# Shaping a nanobody against a GOLD domain protein

The target is a GOLD domain-containing protein from Flavobacteriaceae: MKKLFFFVFILYSFWSCSLGDDTDSFNYEFVPIENVTIADTLVLDAVHTVVYSYYRPTSCHGFHDLYYSAEDNERTVAVINAVYDNSDCEPLEENSDNLIERTFNFKPLNTGTYVFKFWQGLDENDEDQYLVFEIPVED

The starting nanobody, numbered sequentially along its chain, is: QLQLVESGGGLVQAGGSMRLSCAASGSGFVFMVGWHRQAPGKQRELVAAIIGDITYYDDSVKGRFTISRDNTKNTVYLQMNSLKVEDTAVYYCARSRSLYGGTTYWGQGTQVTVSS

This is the structural model for those sequences.
Amino acid sequence: MKKLFFFVFILYSFWSCSLGDDTDSFNYEFVPIENVTIADTLVLDAVHTVVYSYYRPTSCHGFHDLYYSAEDNERTVAVINAVYDNSDCEPLEENSDNLIERTFNFKPLNTGTYVFKFWQGLDENDEDQYLVFEIPVED
Amino acid sequence: QLQLVESGGGLVQAGGSMRLSCAASGSGFVFMVGWHRQAPGKQRELVAAIIGDITYYDDSVKGRFTISRDNTKNTVYLQMNSLKVEDTAVYYCARSRSLYGGTTYWGQGTQVTVSS
Repeated sequence: MKKLFFFVFILYSFWSCSLGDDTDSFNYEFVPIENVTIADTLVLDAVHTVVYSYYRPTSCHGFHDLYYSAEDNERTVAVINAVYDNSDCEPLEENSDNLIERTFNFKPLNTGTYVFKFWQGLDENDEDQYLVFEIPVED
Repeated sequence: QLQLVESGGGLVQAGGSMRLSCAASGSGFVFMVGWHRQAPGKQRELVAAIIGDITYYDDSVKGRFTISRDNTKNTVYLQMNSLKVEDTAVYYCARSRSLYGGTTYWGQGTQVTVSS
């Protein structure tokens, strides 16, 4: 029956973009860094692994990217999470099960002292807090 | 303390262009910066935002507005092209902890008026 094929084509048109257009399914958020492990000294032109950790705030948070800003020998680092827009997000306790550990590599190309600033959130006055490392380069 | 200073607003004809600047003071700060606007009789709305390399645009401005950041000047720009009368508003620069909500600092605002 050719009328049945006509209904199939009409139903096909109802499946267009409107069903898939939930463009705000998640948010992006800075998450404070808990701990950092970095070498006490850097070797010029050598690759160094930096280890950092943060507590996963909710069951809807996932790692997205590392904010990394370089200005002279100063490096500012912060964690960005994607936060999924779900009705079932559960807050997570700050314990070892919810501590996320990640790494990045750093290669000093200049002598002097590098200053690393790892963002640790806001204080009670809404001012940025940092874990700060001043690390000399061996040449 | 972080401070945000907007500039670049004013009067422009429909179809014209304008660039807003949001200069941030302070060192080593973490940037999520949004441009919000408030038209007469309306609620303040998020127009565009930037976090790291991620950009967001409201559908009403997508393709016409471009947000960008110059870290060496601690400045965020909003390039507004093909301006319409309905873009008339006070534009606010804001620092936030998240893309949606969590605003911690507001600028003073700069008036943008688009004439027909």

Nothing here is measured at the bench; every structure and every effect on binding is a computed prediction.

## CDR1 and the target's aromatic residues

Are V30Y and T104I likely to harm binding? No, they are likely neutral. Binder V30 rests against target F30 and W119, whereas tyrosine finds no steady partner. New contacts may compensate, including binder I104 with target D126 and binder F29 with target Y67 and T76. The starting sequence remains the working design.

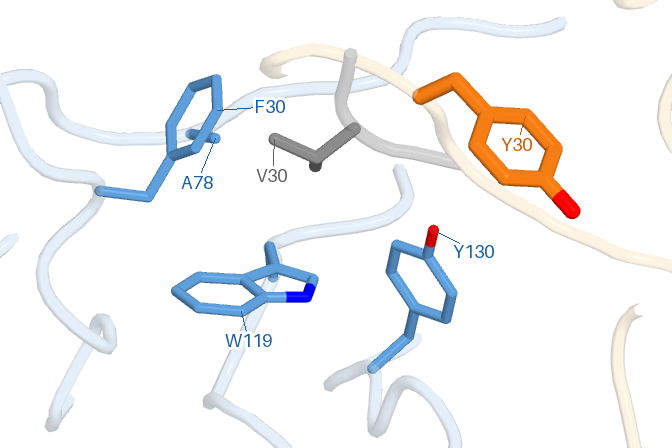
V30Y near target F30, W119 and Y130, with the old side chain gray, the new one orange and target residues blue. Here and below, any dashes link polar atoms that lie close in one sampled model; the discussion ignores those that don't recur across predictions.

Does the variant with G28I and V30P bind more tightly? No, predicted binding is far weaker, and neither is kept. Binder position 30 trades target F30 and W119 for Y67, while position 28 loses its faint contacts. Removing a glycine and adding a proline may restrict the loop's shape.

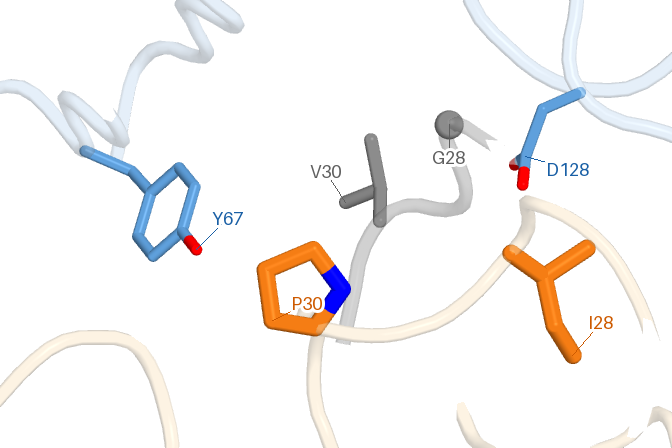
V30P and G28I near target Y67 and D128, with the old binder laid onto the new pose.

## The loops around target N27, Y28 and Y67

If we make I51L and Y100T, do we lose affinity? No, we gain a great deal of predicted affinity, and both enter the working design. Binder L51 keeps isoleucine's contacts with target Y28, F30 and I80 and adds E29. Binder T100 retains a backbone hydrogen bond to target N27 and replaces tyrosine's packing with a side-chain hydrogen bond, a natural pairing of hydroxyl and amide. The pose also shifts, and neither substitution can be credited alone.

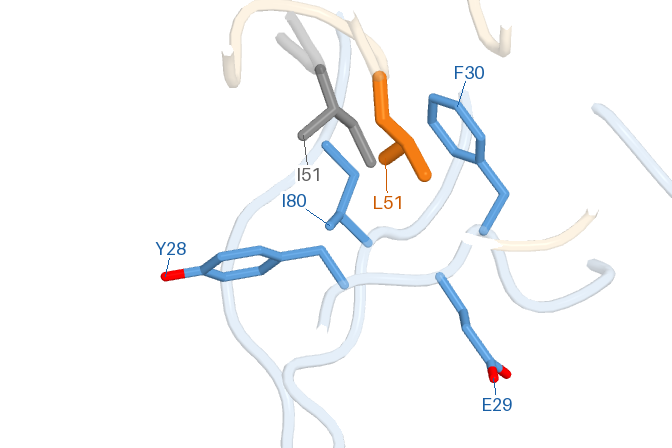
I51L among target Y28, E29, F30 and I80.

Are F29T and T100E likely to hurt? Yes, likely badly, and no reliable pose emerges. In the working design, binder F29 lies against target Y67 and T76, and binder T100 bonds to target N27. Threonine offers less nonpolar surface than phenylalanine, and glutamate may be too long for that bond.

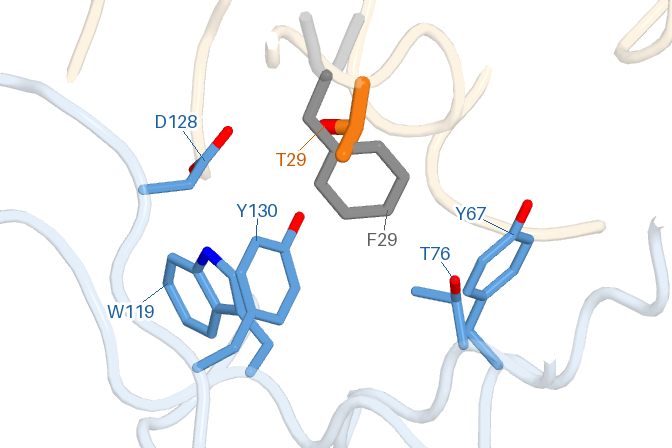
F29T near target Y67, T76 and W119.

Does the S98G variant bind more tightly? No, it is predicted to bind far more weakly, with an uncertain pose. Binder S98 hydrogen-bonds to target N27 and touches target E29. Glycine removes the side chain and probably loosens CDR3 as well.

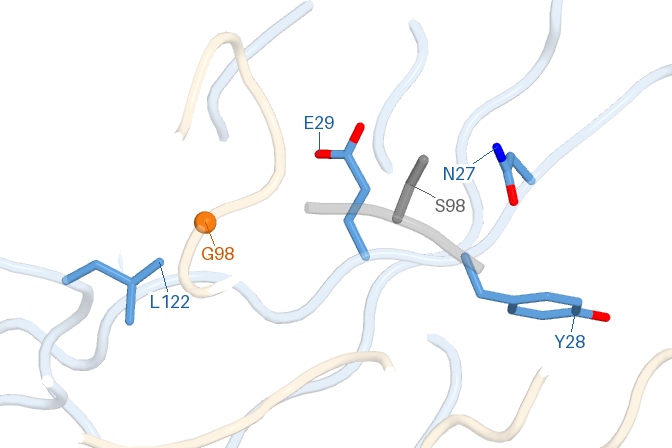
S98G near target N27, Y28 and E29, with the variant laid onto the earlier pose.

Does F29E cost us affinity? Yes, computed affinity falls steeply, and the binder cannot be placed with confidence. This substitution isolates binder position 29, suggesting that a charged carboxylate is a poor replacement for a nonpolar ring against target Y67 and T76.

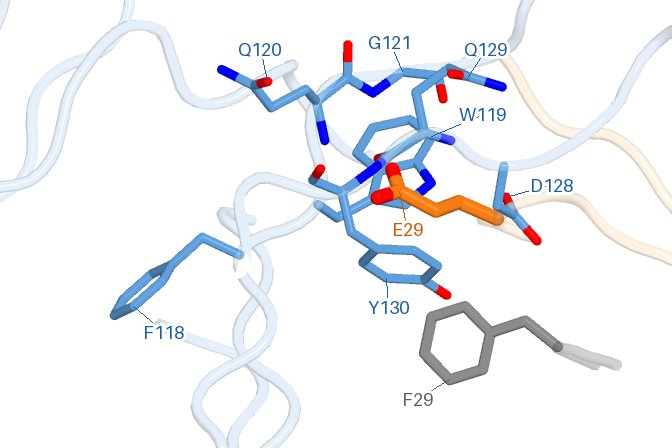
F29E near target W119, D128 and Y130, with the variant laid onto the earlier pose.

Are L51I and T100I likely to be harmful? Yes, likely harmful, so the working design keeps L51 and T100. Binder I51 now misses target I80. Binder I100, lacking a hydroxyl, holds target N27 only through its backbone, and binder S98 loses its bond to that residue too. Either site could account for the decline.

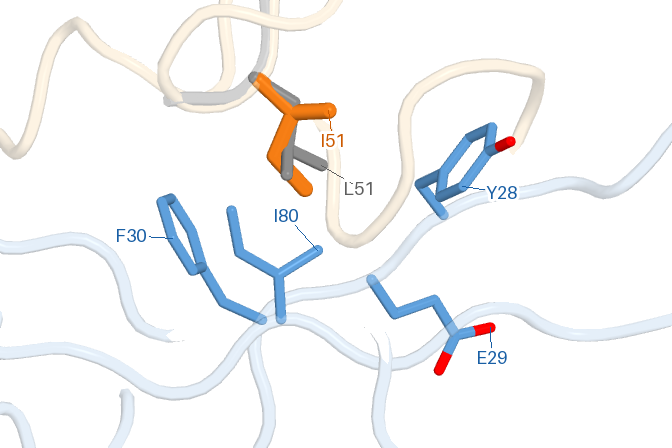
L51I among target Y28, E29, F30 and I80.

## CDR1 and CDR2 near target F30 and Y67

Do F31Y and G52S tighten binding? No, modelled binding is much weaker. Binder F31 sits against target F30 and W119, but tyrosine only grazes target F30 and Y67, and binder S52 makes little contact. The pose shifts, breaking the hydrogen bond from binder R69 to target Y67. The added hydroxyls may fit poorly on this largely nonpolar surface.

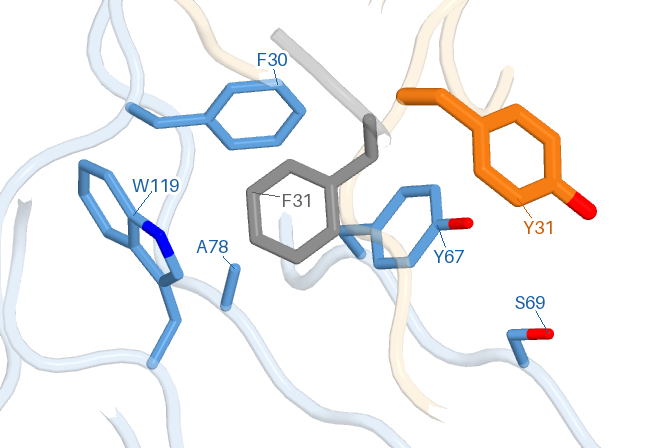
F31Y near target F30, Y67 and W119.

If we make F31P and V33M, do we lose affinity? Yes, predicted affinity drops sharply. Binder P31 keeps target F30 but exchanges W119 for Y67, and binder M32 also leaves target W119. Binder position 33 has no steady contact either way, so any effect there is probably indirect.

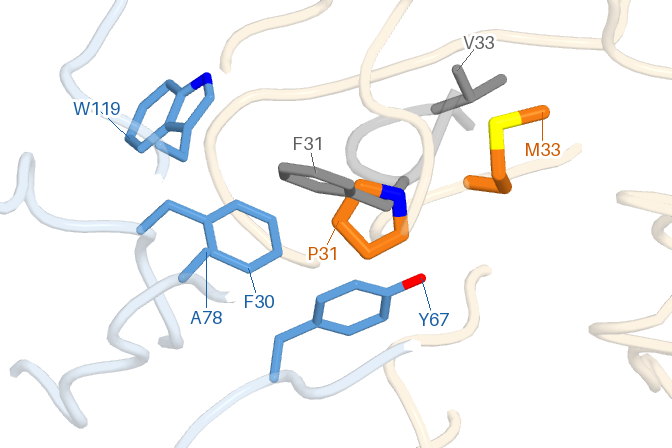
F31P and V33M with target F30, Y67 and W119.

Are F29K and D53S likely to damage binding? Yes, likely severely, leaving no dependable pose. Binder D53 only brushes target Y67, whereas binder F29 is seated against it. Lysine may suit that spot no better than glutamate, though D53S could share the blame.

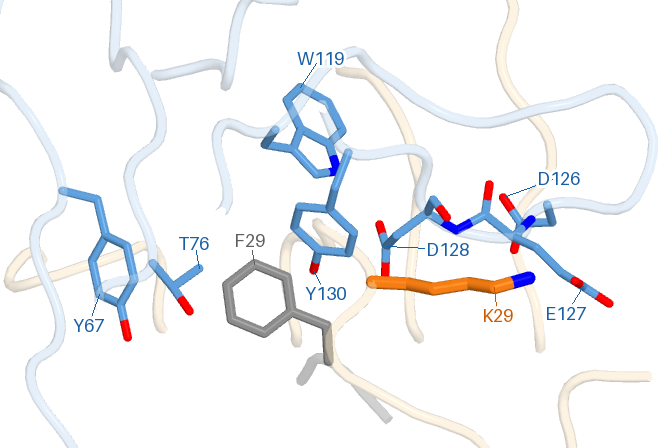
F29K near target Y67, T76 and D128, with the variant laid onto the earlier pose.

Does the variant with F29L and T104R bind more tightly? No, predicted binding is essentially unchanged, and neither is carried forward. Binder L29 leaves target Y67 and T76 for Y130 and makes a backbone hydrogen bond to target D128. Binder R104 turns a glancing contact with target D126 into a salt bridge. Leucine may be an adequate nonpolar replacement, or the salt bridge may offset a loss.

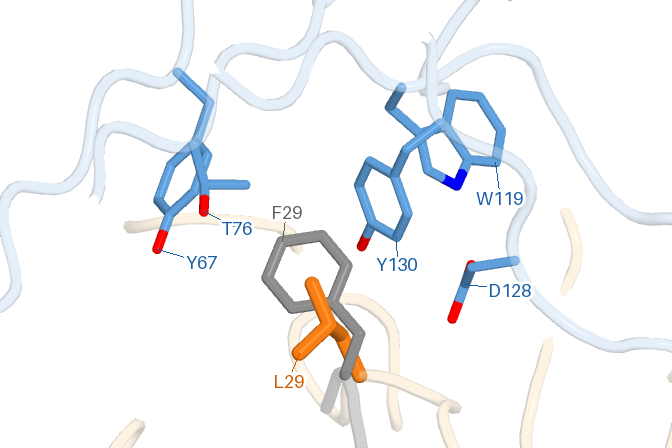
F29L near target Y67, T76, D128 and Y130.

Do we give up affinity with F29K and F31H? Yes, the expected loss is large, and the pose is unresolved. Binder F29 and F31 cover target Y67, T76, F30 and W119 between them. Making both polar plausibly weakens their hold on that patch.

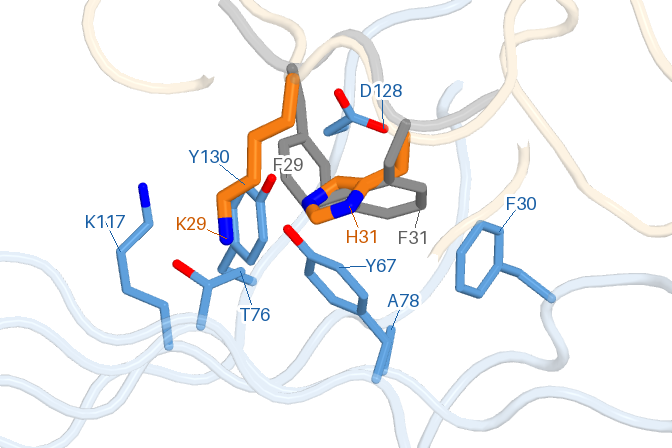
F31H and F29K near target F30, Y67 and T76, with the variant laid onto the earlier pose.

Is G52F likely to be harmful? Yes, likely very harmful. Binder G52 scarcely meets the target, while phenylalanine presses against target Y67 and I80. However, the pose shifts, separating binder M32 from target W119 and binder L51 from target E29. The ring may gain its contacts at the expense of the overall fit.

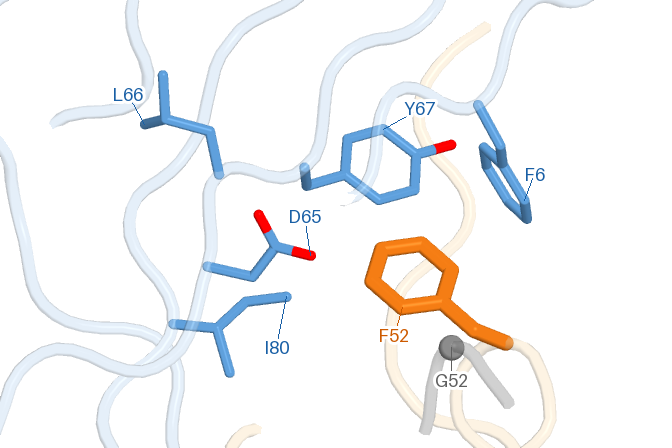
G52F near target L66, Y67 and I80, with the old binder laid onto the new pose.

Does the V30I variant bind more tightly than the working design? Yes, it is predicted to, and it becomes the new working design. By this stage binder V30 has no steady contact. Isoleucine reaches target F30, Y67, W119 and D128, and its backbone hydrogen-bonds to D128. Its extra carbon may help seat the loop among the aromatic rings. Binder F31 gives up target F30 and W119, while binder L2 gains a backbone bond with target N125.

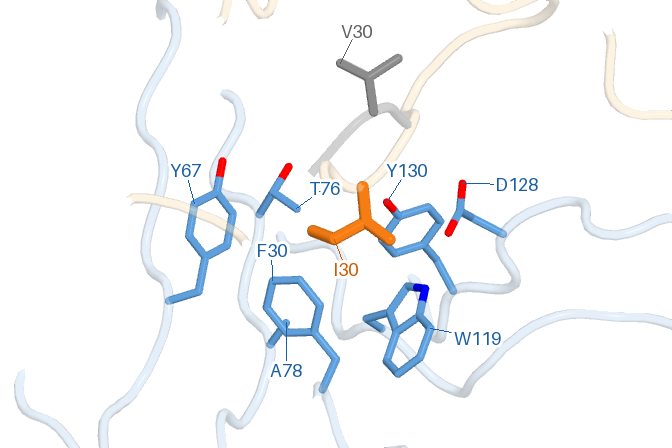
V30I among target F30, Y67, W119 and D128, with the old binder laid onto the new pose.

## Around target Y28 and Y130

If we make F29Y and L99H, do we lose affinity? Yes, modelled affinity falls a long way, with no trustworthy pose. Binder F29 now only skims target D128 and Y130, while binder L99 leans on target Y28 and makes backbone bonds to it and N27. Polar histidine may upset that pairing, but the tyrosine could also be responsible.

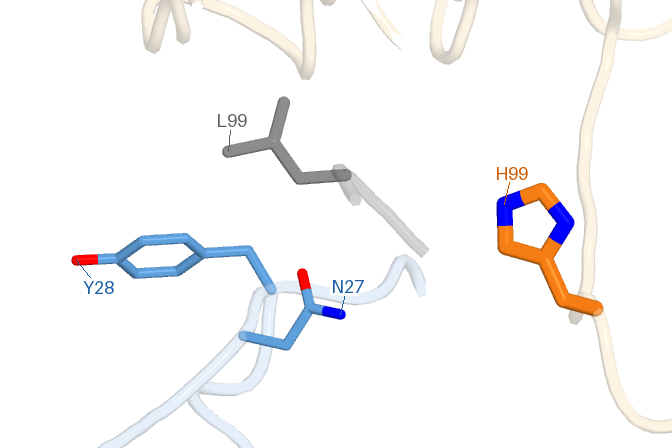
L99H beside target N27 and Y28, with the variant laid onto the earlier pose.

Are G28D and L51S likely to hurt binding? Yes, likely a great deal, and the binder's placement becomes uncertain. Serine probably cannot fill the space binder L51 occupies against target Y28, E29, F30 and I80. Aspartate may also disturb the backbone bond from binder G28 to target Y130.

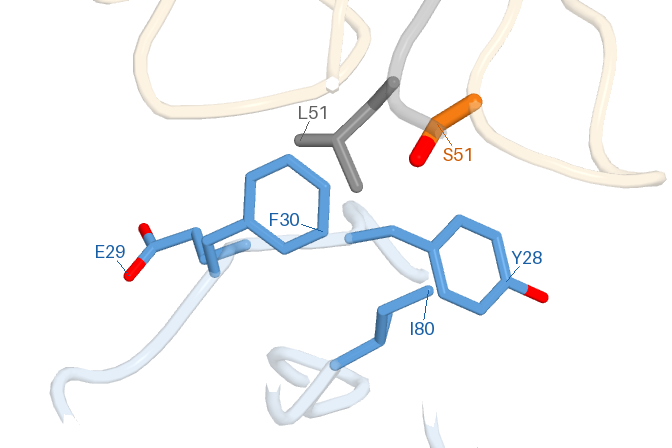
L51S among target Y28, E29, F30 and I80.

Do I54A and L99T give a tighter binder? No, computed binding is far weaker, and neither is kept. Binder A54 retains target Y28 but no longer reaches I80. Binder T99 stays paired with target Y28 and adds side-chain hydrogen bonds, yet binder Q1 and L2 lose their hold on target N125. The new bonds apparently fail to make up for the lost contacts.

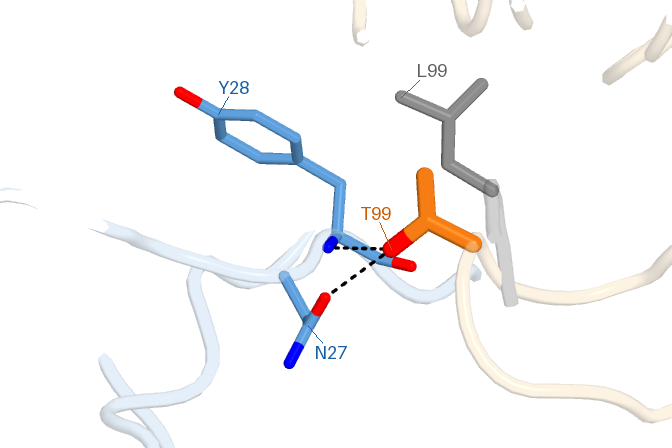
L99T beside target N27 and Y28.

## The whole interface

The best design carries V30I, I51L and Y100T, and is predicted to bind far better than the start: QLQLVESGGGLVQAGGSMRLSCAASGSGFIFMVGWHRQAPGKQRELVAAILGDITYYDDSVKGRFTISRDNTKNTVYLQMNSLKVEDTAVYYCARSRSLTGGTTYWGQGTQVTVSS

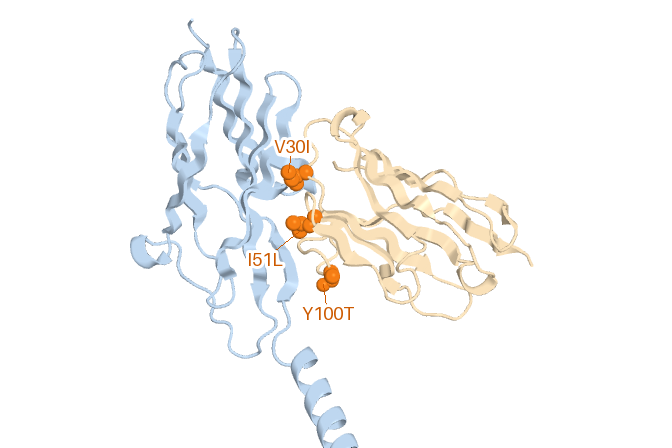
The final complex, with the target pale blue, the binder pale orange and the side chains changed by V30I, I51L and Y100T as orange spheres.

The predictions favor nonpolar side chains over the target's aromatic strands: binder I30 and M32 on target F30 and W119, and binder L51 and I54 on target Y28 and I80. At target N27 they favor small hydroxyl groups, supplied by binder S98 and T100, with L99 between them pairing its backbone with target Y28. Binder Q1, L2 and R95 add polar contacts along target N125 to D128, including a salt bridge from R95.

They disfavor charge at binder position 29, a bulky ring at 52 and glycine at 98. With less certainty, because the substitutions come in pairs, they also argue against proline at 30 or 31, polar groups at 31, replacing G28 or L99, and shrinking L51 or I54.